# Substitutions in a minibinder against a Streptomyces HNH protein

The target is an HNH domain-containing protein from Streptomyces.

Target sequence: MEEAGYSCAVPTCRAMTTEIAHIEPYAKVKDHAFDNLIALCPNCHTRYDLRKDIPKASIVTYKRNLAVLNGRYSDLERRLLEEGADYPPGQWIPIHIGVRILIRNLIADGLLAEVDDFRYKITGNDLGGIKTTEFYQFTEKGREFMERWREAEPLID

Starting minibinder: GLFDNYITLYLGDDEIVVSPDRGDDESYVEATLGEFSIRVDEPEDVKVEVDEDPSKVKITFPSGFILTVEKQ

Predicted starting complex, target first:
Amino acid sequence: MEEAGYSCAVPTCRAMTTEIAHIEPYAKVKDHAFDNLIALCPNCHTRYDLRKDIPKASIVTYKRNLAVLNGRYSDLERRLLEEGADYPPGQWIPIHIGVRILIRNLIADGLLAEVDDFRYKITGNDLGGIKTTEFYQFTEKGREFMERWREAEPLID
Amino acid sequence: GLFDNYITLYLGDDEIVVSPDRGDDESYVEATLGEFSIRVDEPEDVKVEVDEDPSKVKITFPSGFILTVEKQ
């Protein structure tokens, strides 16, 4: 459950009620190892096991991609990636300067960048005029990264 | 959580539209400045000021946070 952040491992679903599913059937391989387990909502579990609407290759890729995300990105970064897949094009993201360190890996990997648009000046300040907020957007690389995740494409290769 | 009162900002169509909080059942206030769009969810006690020349939007939150967007 911790692997998927308590939501369905299928990126386009994200249902919060999940159950443990076997990637290879237990009856066939007798394997409860972590590598053979994935968290799916009951609907996606049925789609995979019974209806075969979700290919095994996609499930394997989703699990591999979760390992990449969990191994590099903070909880805030993973939440931004999950929500960012649904953002309209051109959306700017306000981030308090006090939490910049928590998004450092998205920035370092070139997935998220501070907005620098010559057409608009944007400031986020307190009452005393002190800057408290920076504005970011997902780069084209970041949008391709989120697309790969949604489409069950490898995040690294 | 930390992002319960999200401010949604995006670049869109090239029109200025202000949707002030009217105290109706709307759960958000939206202002646009050219292609830039500003949406505030849960907009209680948010003050929106629009200056059409030089095209500026100022949003003051009850917390004291001030968001300003100005078209250059």

Nothing here has been assayed: all structures and effects on binding are computed predictions.

## L11V and L67M

Binder strand residues L11 and L67 rest against target Y120 and F135, respectively. Replacing them with valine and methionine is expected to leave affinity about the same. V11 touches target R119 and Y120, and M67 still meets F135, so both positions seem to tolerate these hydrophobic exchanges. The starting design remains the parent sequence, the best so far and the basis for the next variant.

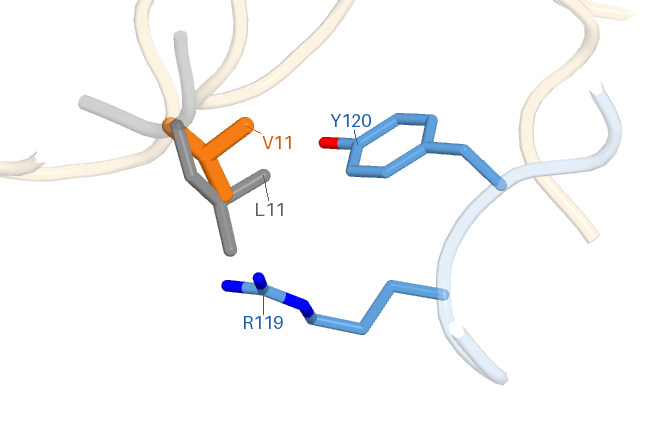
L11V near target R119 and Y120, with the old binder overlaid on the new pose; old side chains are gray, new ones orange and target residues blue. In every panel, a dashed line is a polar contact in that particular model; the description keeps to bonds found in a majority of the models.

## L33I

Binder L33 makes a backbone hydrogen bond to target Y120. With isoleucine here, the predicted effect is positive, and the variant becomes the parent sequence. I33 only grazes Y120, but binder L9, Y10 and L11 gain contacts with target I122, G90 and W92, respectively. The benefit may be indirect, with a strand-favoring, β-branched residue adjusting how the binder sits.

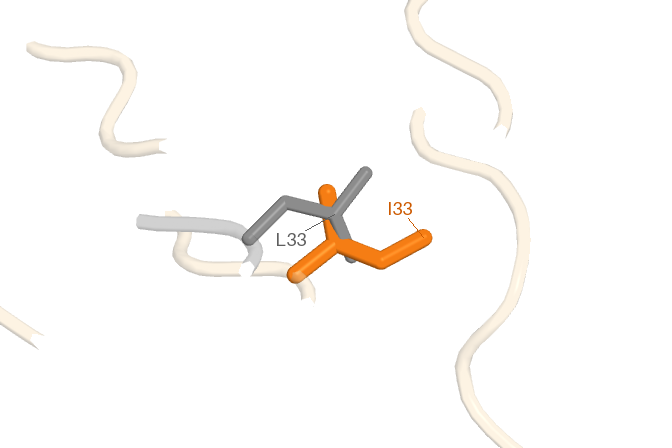
L33I, with no target residue near enough to show.

## F36L and L67H

Binder F36 lies against target W92, Y120 and I122, while binder L67 touches I122 and F135. Together, the substitutions are expected to reduce affinity sharply, and they are discarded. The variant has no reliable pose. Putting a polar histidine against a hydrophobic patch is a plausible cause, though its effect cannot be separated from that of F36L.

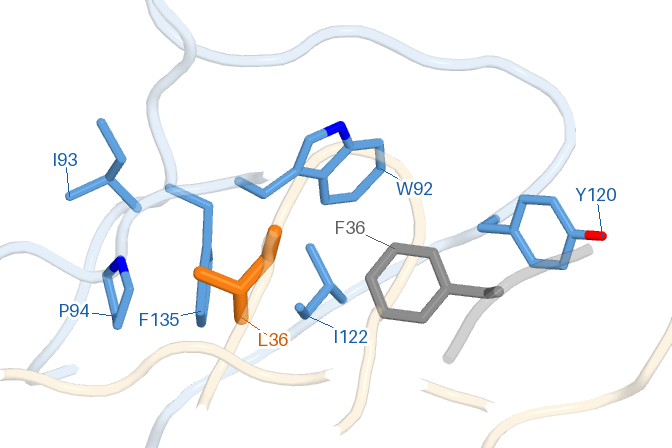
F36L overlaid on the earlier pose, with target W92, P94, Y120, I122 and F135.

## F3P and L9I

Binder loop residue F3 touches target I95. Binder L9 pairs its backbone with target W92 and contacts W92, P94, I122 and F135. The predicted effect is negative, so the parent sequence stays. The binder shifts, and neither P3 nor I9 keeps a steady hold on the target. Lost aromatic surface at position 3 or altered branching at position 9 could be responsible.

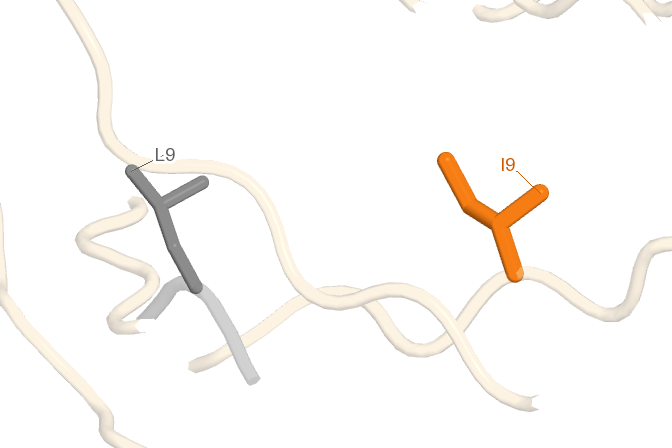
L9I, with the old binder overlaid on the new pose and no target residue in range.

## L9P and F36P

This variant places proline at two binder strand positions: L9, which hydrogen-bonds to target W92, and F36, which touches target W92, Y120 and I122. A large drop in affinity is expected, and neither substitution is kept. P9 still touches W92 and F135 but loses the backbone bond, P36 has no steady contact, and the salt bridge from binder E35 to target R119 disappears. Proline lacks an amide hydrogen and restricts the backbone, which probably disrupts these strands.

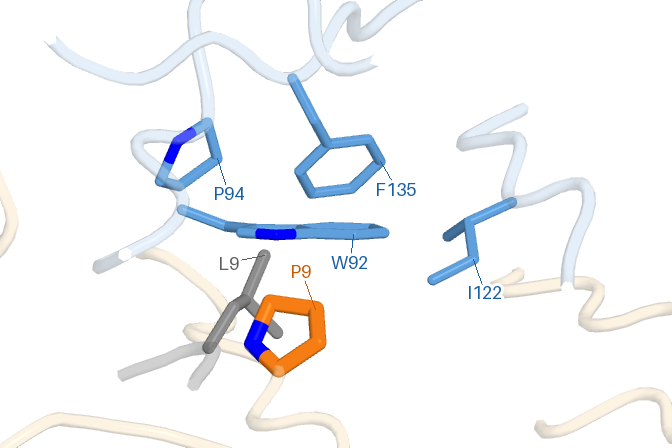
L9P beside target W92, P94, I122 and F135.

## L67N and T68E

In the binder's last strand, L67 contacts target I122 and F135, and T68 pairs with the backbone of target T123. The predicted effect is strongly negative, and the pair is dropped. No dependable pose emerges. As with histidine, a polar residue at position 67 accompanies a severe loss, whereas methionine is tolerated. This suggests a need for hydrophobicity, although losing the strand-favoring threonine may also matter.

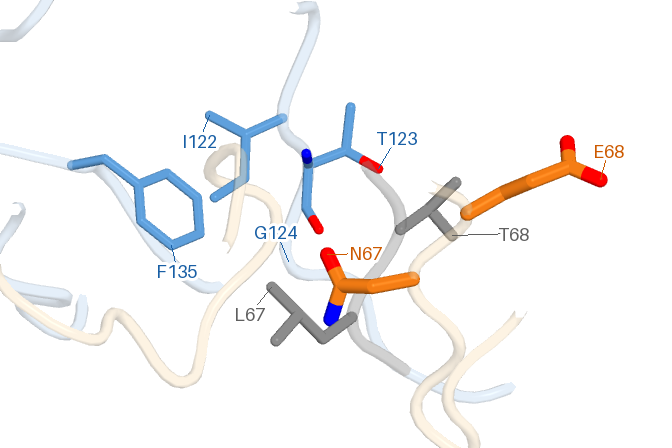
L67N and T68E overlaid on the earlier pose, near target I122, T123, G124 and F135.

## I66N

Binder I66 pairs with the backbone of target N125 and leans on target L127. Asparagine is expected to reduce affinity, so the parent sequence stands. N66 keeps the pairing and adds hydrogen bonds to N125 and D126, but loses L127, and binder L2, F3 and L9 also lose contacts. Exposed hydrogen bonds compete with water and probably fail to repay the lost hydrophobic contact.

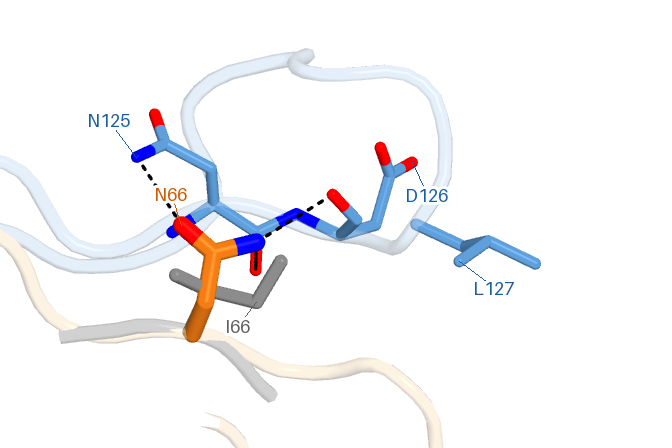
I66N with target N125, D126 and L127.

## F3Y and I33Q

Binder F3 touches target I95, and binder I33 brushes target Y120. For this pair the predicted effect is negative, and it is set aside. Y3 hydrogen-bonds to the backbone of target P94, while Q33 makes no steady contact. The pose moves, giving binder D14 a salt bridge to target R119 but separating binder L9 from target W92. A polar residue may suit position 33 poorly, though the pair leaves this unresolved.

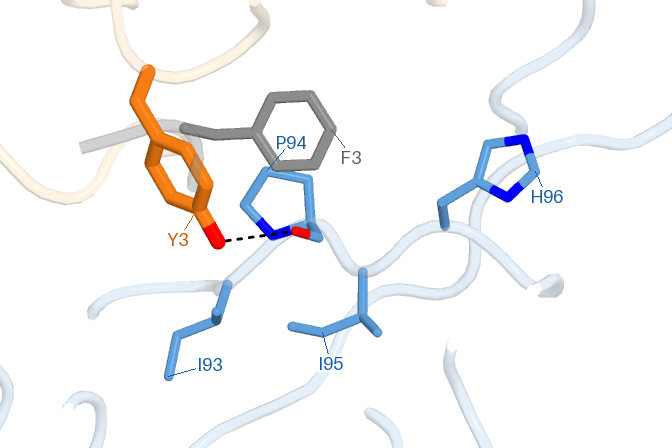
F3Y near target I93, P94, I95 and H96.

## I33K

Here binder I33, in light contact with target Y120, is the only residue replaced. Lysine is expected to reduce affinity and is not retained. K33 finds no steady partner, the pose shifts, and binder L9 loses its backbone bond to target W92. Taken with glutamine, this suggests that long polar side chains support the pose less well than isoleucine does.

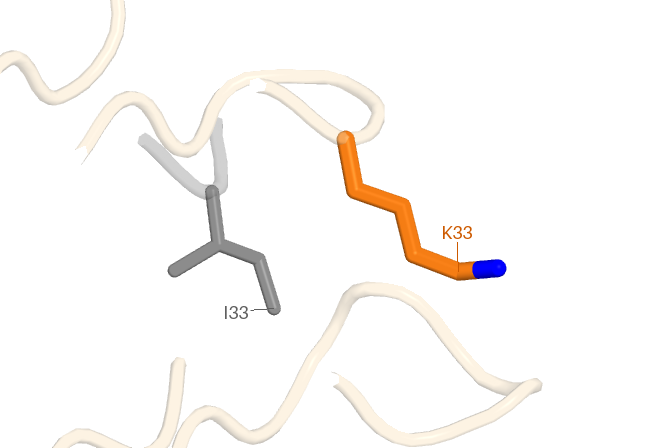
I33K, with the old binder overlaid on the new pose and no target residue close by.

## F36K and K47E

Binder F36 contacts target W92, Y120 and I122, whereas binder K47 has no steady target contact. The substitutions are expected to enhance affinity, and this variant becomes the parent sequence.

The binder settles into a different pose. K36 lies along target G90 and W92, while E47 remains off the interface. Binder L9 loses its backbone bond to W92, but binder S37 now pairs with target G90, and binder D14 and I33 engage target Y120. Lysine's hydrocarbon stem can lie against tryptophan while its charge stays in water, which may suit this arrangement. Neither substitution is tested alone, so the credit belongs to the pair.

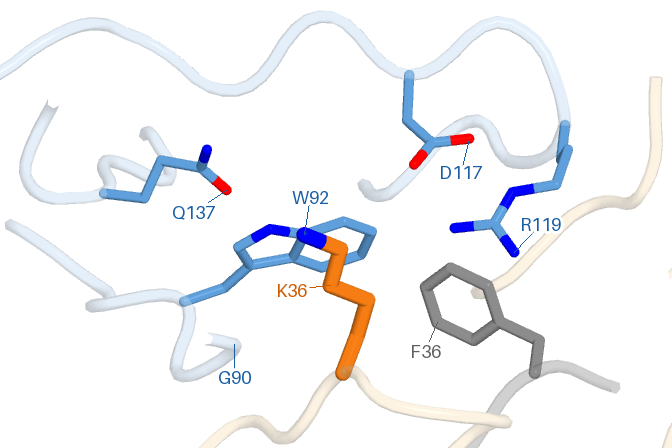
F36K with target G90, W92, D117, R119 and Q137, the old binder overlaid on the new pose.

## G64N and E70R

Binder G64 and E70 form backbone hydrogen bonds with target L127 and K121, respectively. The predicted effect is strongly negative, leaving the parent sequence in place. N64 touches L127 but loses the backbone bond, and binder S37 loses its pairing with target G90. R70 keeps its backbone bond. Glycine may allow a geometry that asparagine disturbs, and arginine may be unfavorable beside the positive K121.

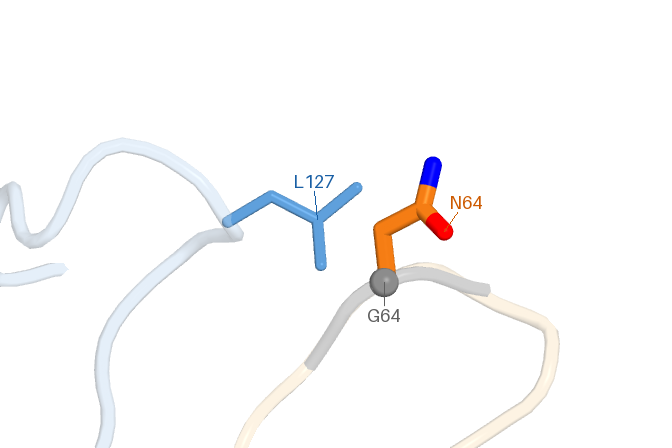
G64N next to target L127.

## R39K and Q72L

Binder R39 skims target Q91, W92 and P94. The binder's terminal Q72 hydrogen-bonds to the backbones of target D117 and R119 and touches R119, Y120 and K121. Little change in affinity is expected, and the parent sequence is kept. K39 contacts Q91, while L72 loses the D117 bond but preserves the other contacts. That bond therefore appears dispensable, at least in this pair.

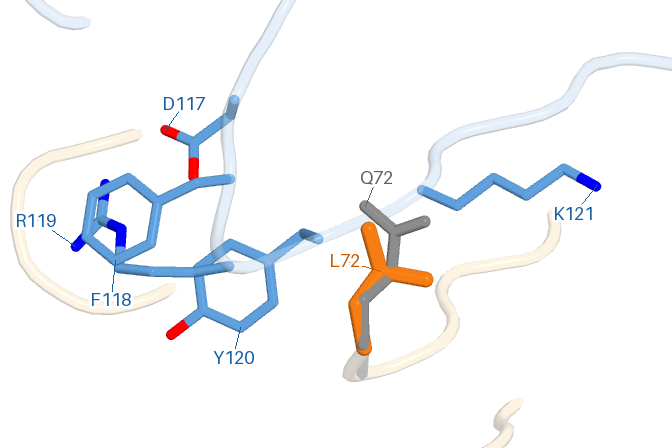
Q72L alongside target D117, F118, R119, Y120 and K121.

## T68W and K71D

Binder T68 pairs with the backbone of target T123, and binder K71 makes only glancing contact with target R119 and Y120. These substitutions are expected to reduce affinity greatly and are not carried forward. The pose is too uncertain to assign contacts. Both replacements of T68 accompany large losses, consistent with threonine supporting the strand, but neither is isolated. Aspartate is also a poor strand former.

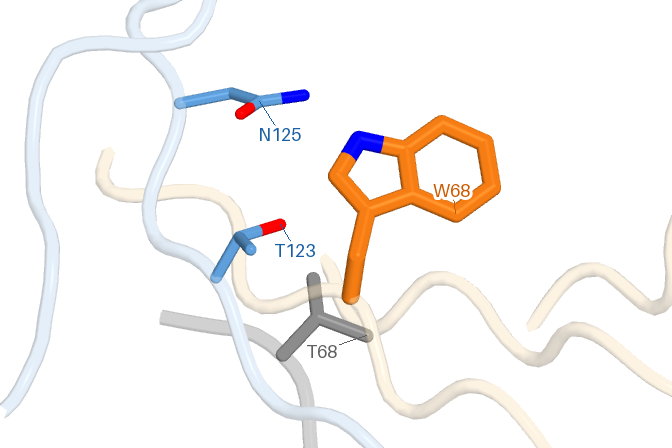
T68W near target T123 and N125.

## D14E and I33V

Binder D14 hydrogen-bonds to target Y120, and both D14 and binder I33 rest against that tyrosine. Lengthening the first side chain and shortening the second has a negative predicted effect, so the parent sequence stays. E14 and V33 preserve the same interactions, which leaves the loss unexplained by the contacts.

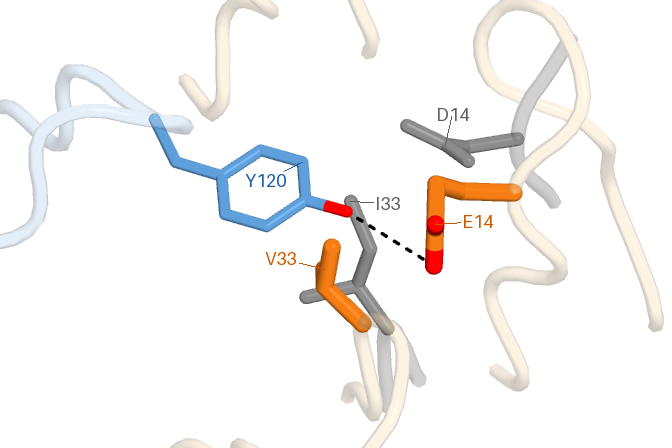
D14E and I33V around target Y120.

## D14N and E15N

Binder D14 supplies a hydrogen bond to target Y120, while its neighbor E15 has no steady target contact. With asparagine at both positions, affinity is expected to fall steeply, and the variant is discarded. Neither asparagine holds the target, and in the shifted pose binder I33 and K36 lose their contacts too. The D14 carboxylate may anchor Y120, although removing two negative charges could also matter more broadly.

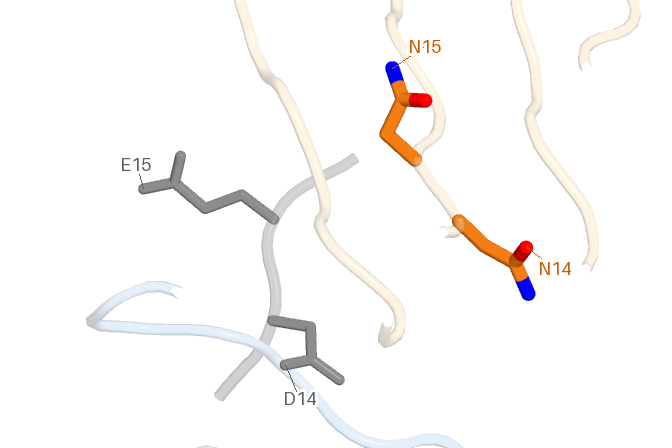
D14N, with the old binder overlaid on the new pose and no target residue within range.

## I38V and V69I

Binder I38 sits against target W92, P94 and F135, and binder V69 against target I122. The predicted effect is positive, giving a new parent sequence. V38 keeps the old contacts and adds I122, I69 stays on I122, and binder L67 now reaches it too. Both positions remain hydrophobic and β-branched, so redistributing their bulk probably improves the fit around I122.

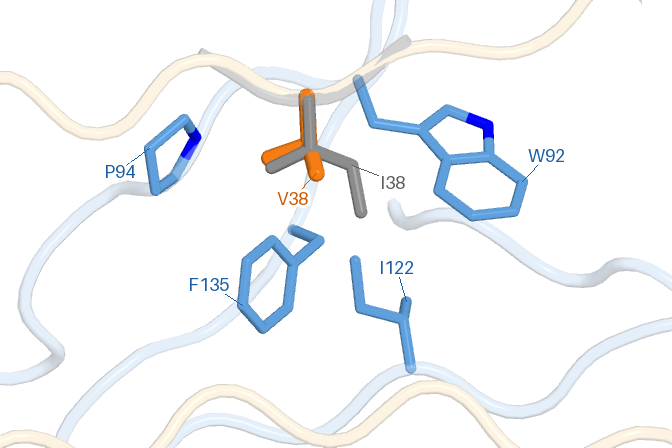
I38V among target W92, P94, I122 and F135.

## F3Y and E44D

Binder F3 and E44 lie in loops, and neither steadily contacts the target in the current pose. This pair is expected to enhance affinity and is carried forward. Y3 and D44 also stay off the interface, so contacts offer no explanation. F3Y accompanies a loss when combined with I33Q in the earlier parent sequence, a reminder that a paired result says little about either substitution alone.

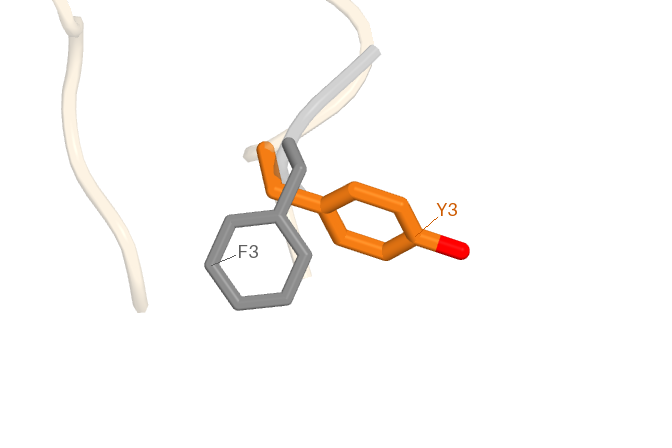
F3Y, with no target residue near enough to draw.

## The final design and what the target favors

The best design combines L33I, F36K, K47E, I38V, V69I, F3Y and E44D. Its predicted affinity is far better than that of the starting design, and its interface is modelled with confidence.

Final minibinder: GLYDNYITLYLGDDEIVVSPDRGDDESYVEATIGEKSVRVDEPDDVEVEVDEDPSKVKITFPSGFILTIEKQ

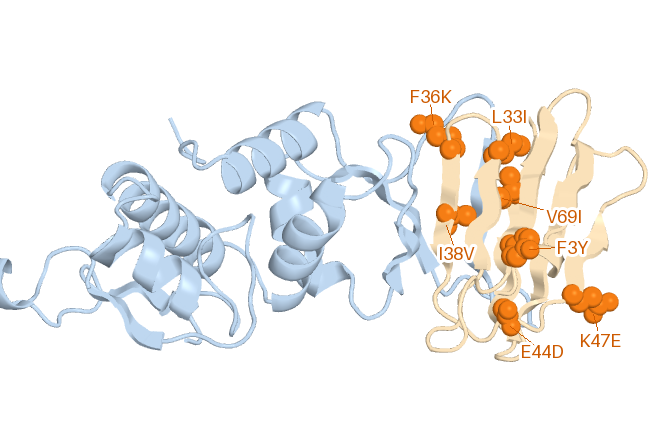
The final complex, with the target pale blue, the binder pale orange and the substituted side chains as orange spheres.

The predictions favor a binder that pairs with exposed target backbone in two places. Binder G64, I66, T68, E70 and Q72 run along target L127, N125, T123, K121 and R119, while binder S37 pairs with target G90 and W92. Glycine at 64 and threonine at 68 appear worth preserving.

Between these pairings, the target's hydrophobic patch of W92, P94, I122 and F135 favors aliphatic side chains, here binder V38, L67 and I69. Binder F65 covers target G124 and T133, and hydrophobic I66 suits target L127. At the rim, the favored design places binder D14 and I33 against target Y120, E35 in a salt bridge with target R119, and K36 along target G90 and W92, despite the like charge of nearby R119.

The predictions argue against proline in the interface strands, polar residues at binder positions 33, 66 and 67, and removing the acidic pair at 14 and 15. Most of these lessons come from paired substitutions, and only positions 33 and 66 are tested alone.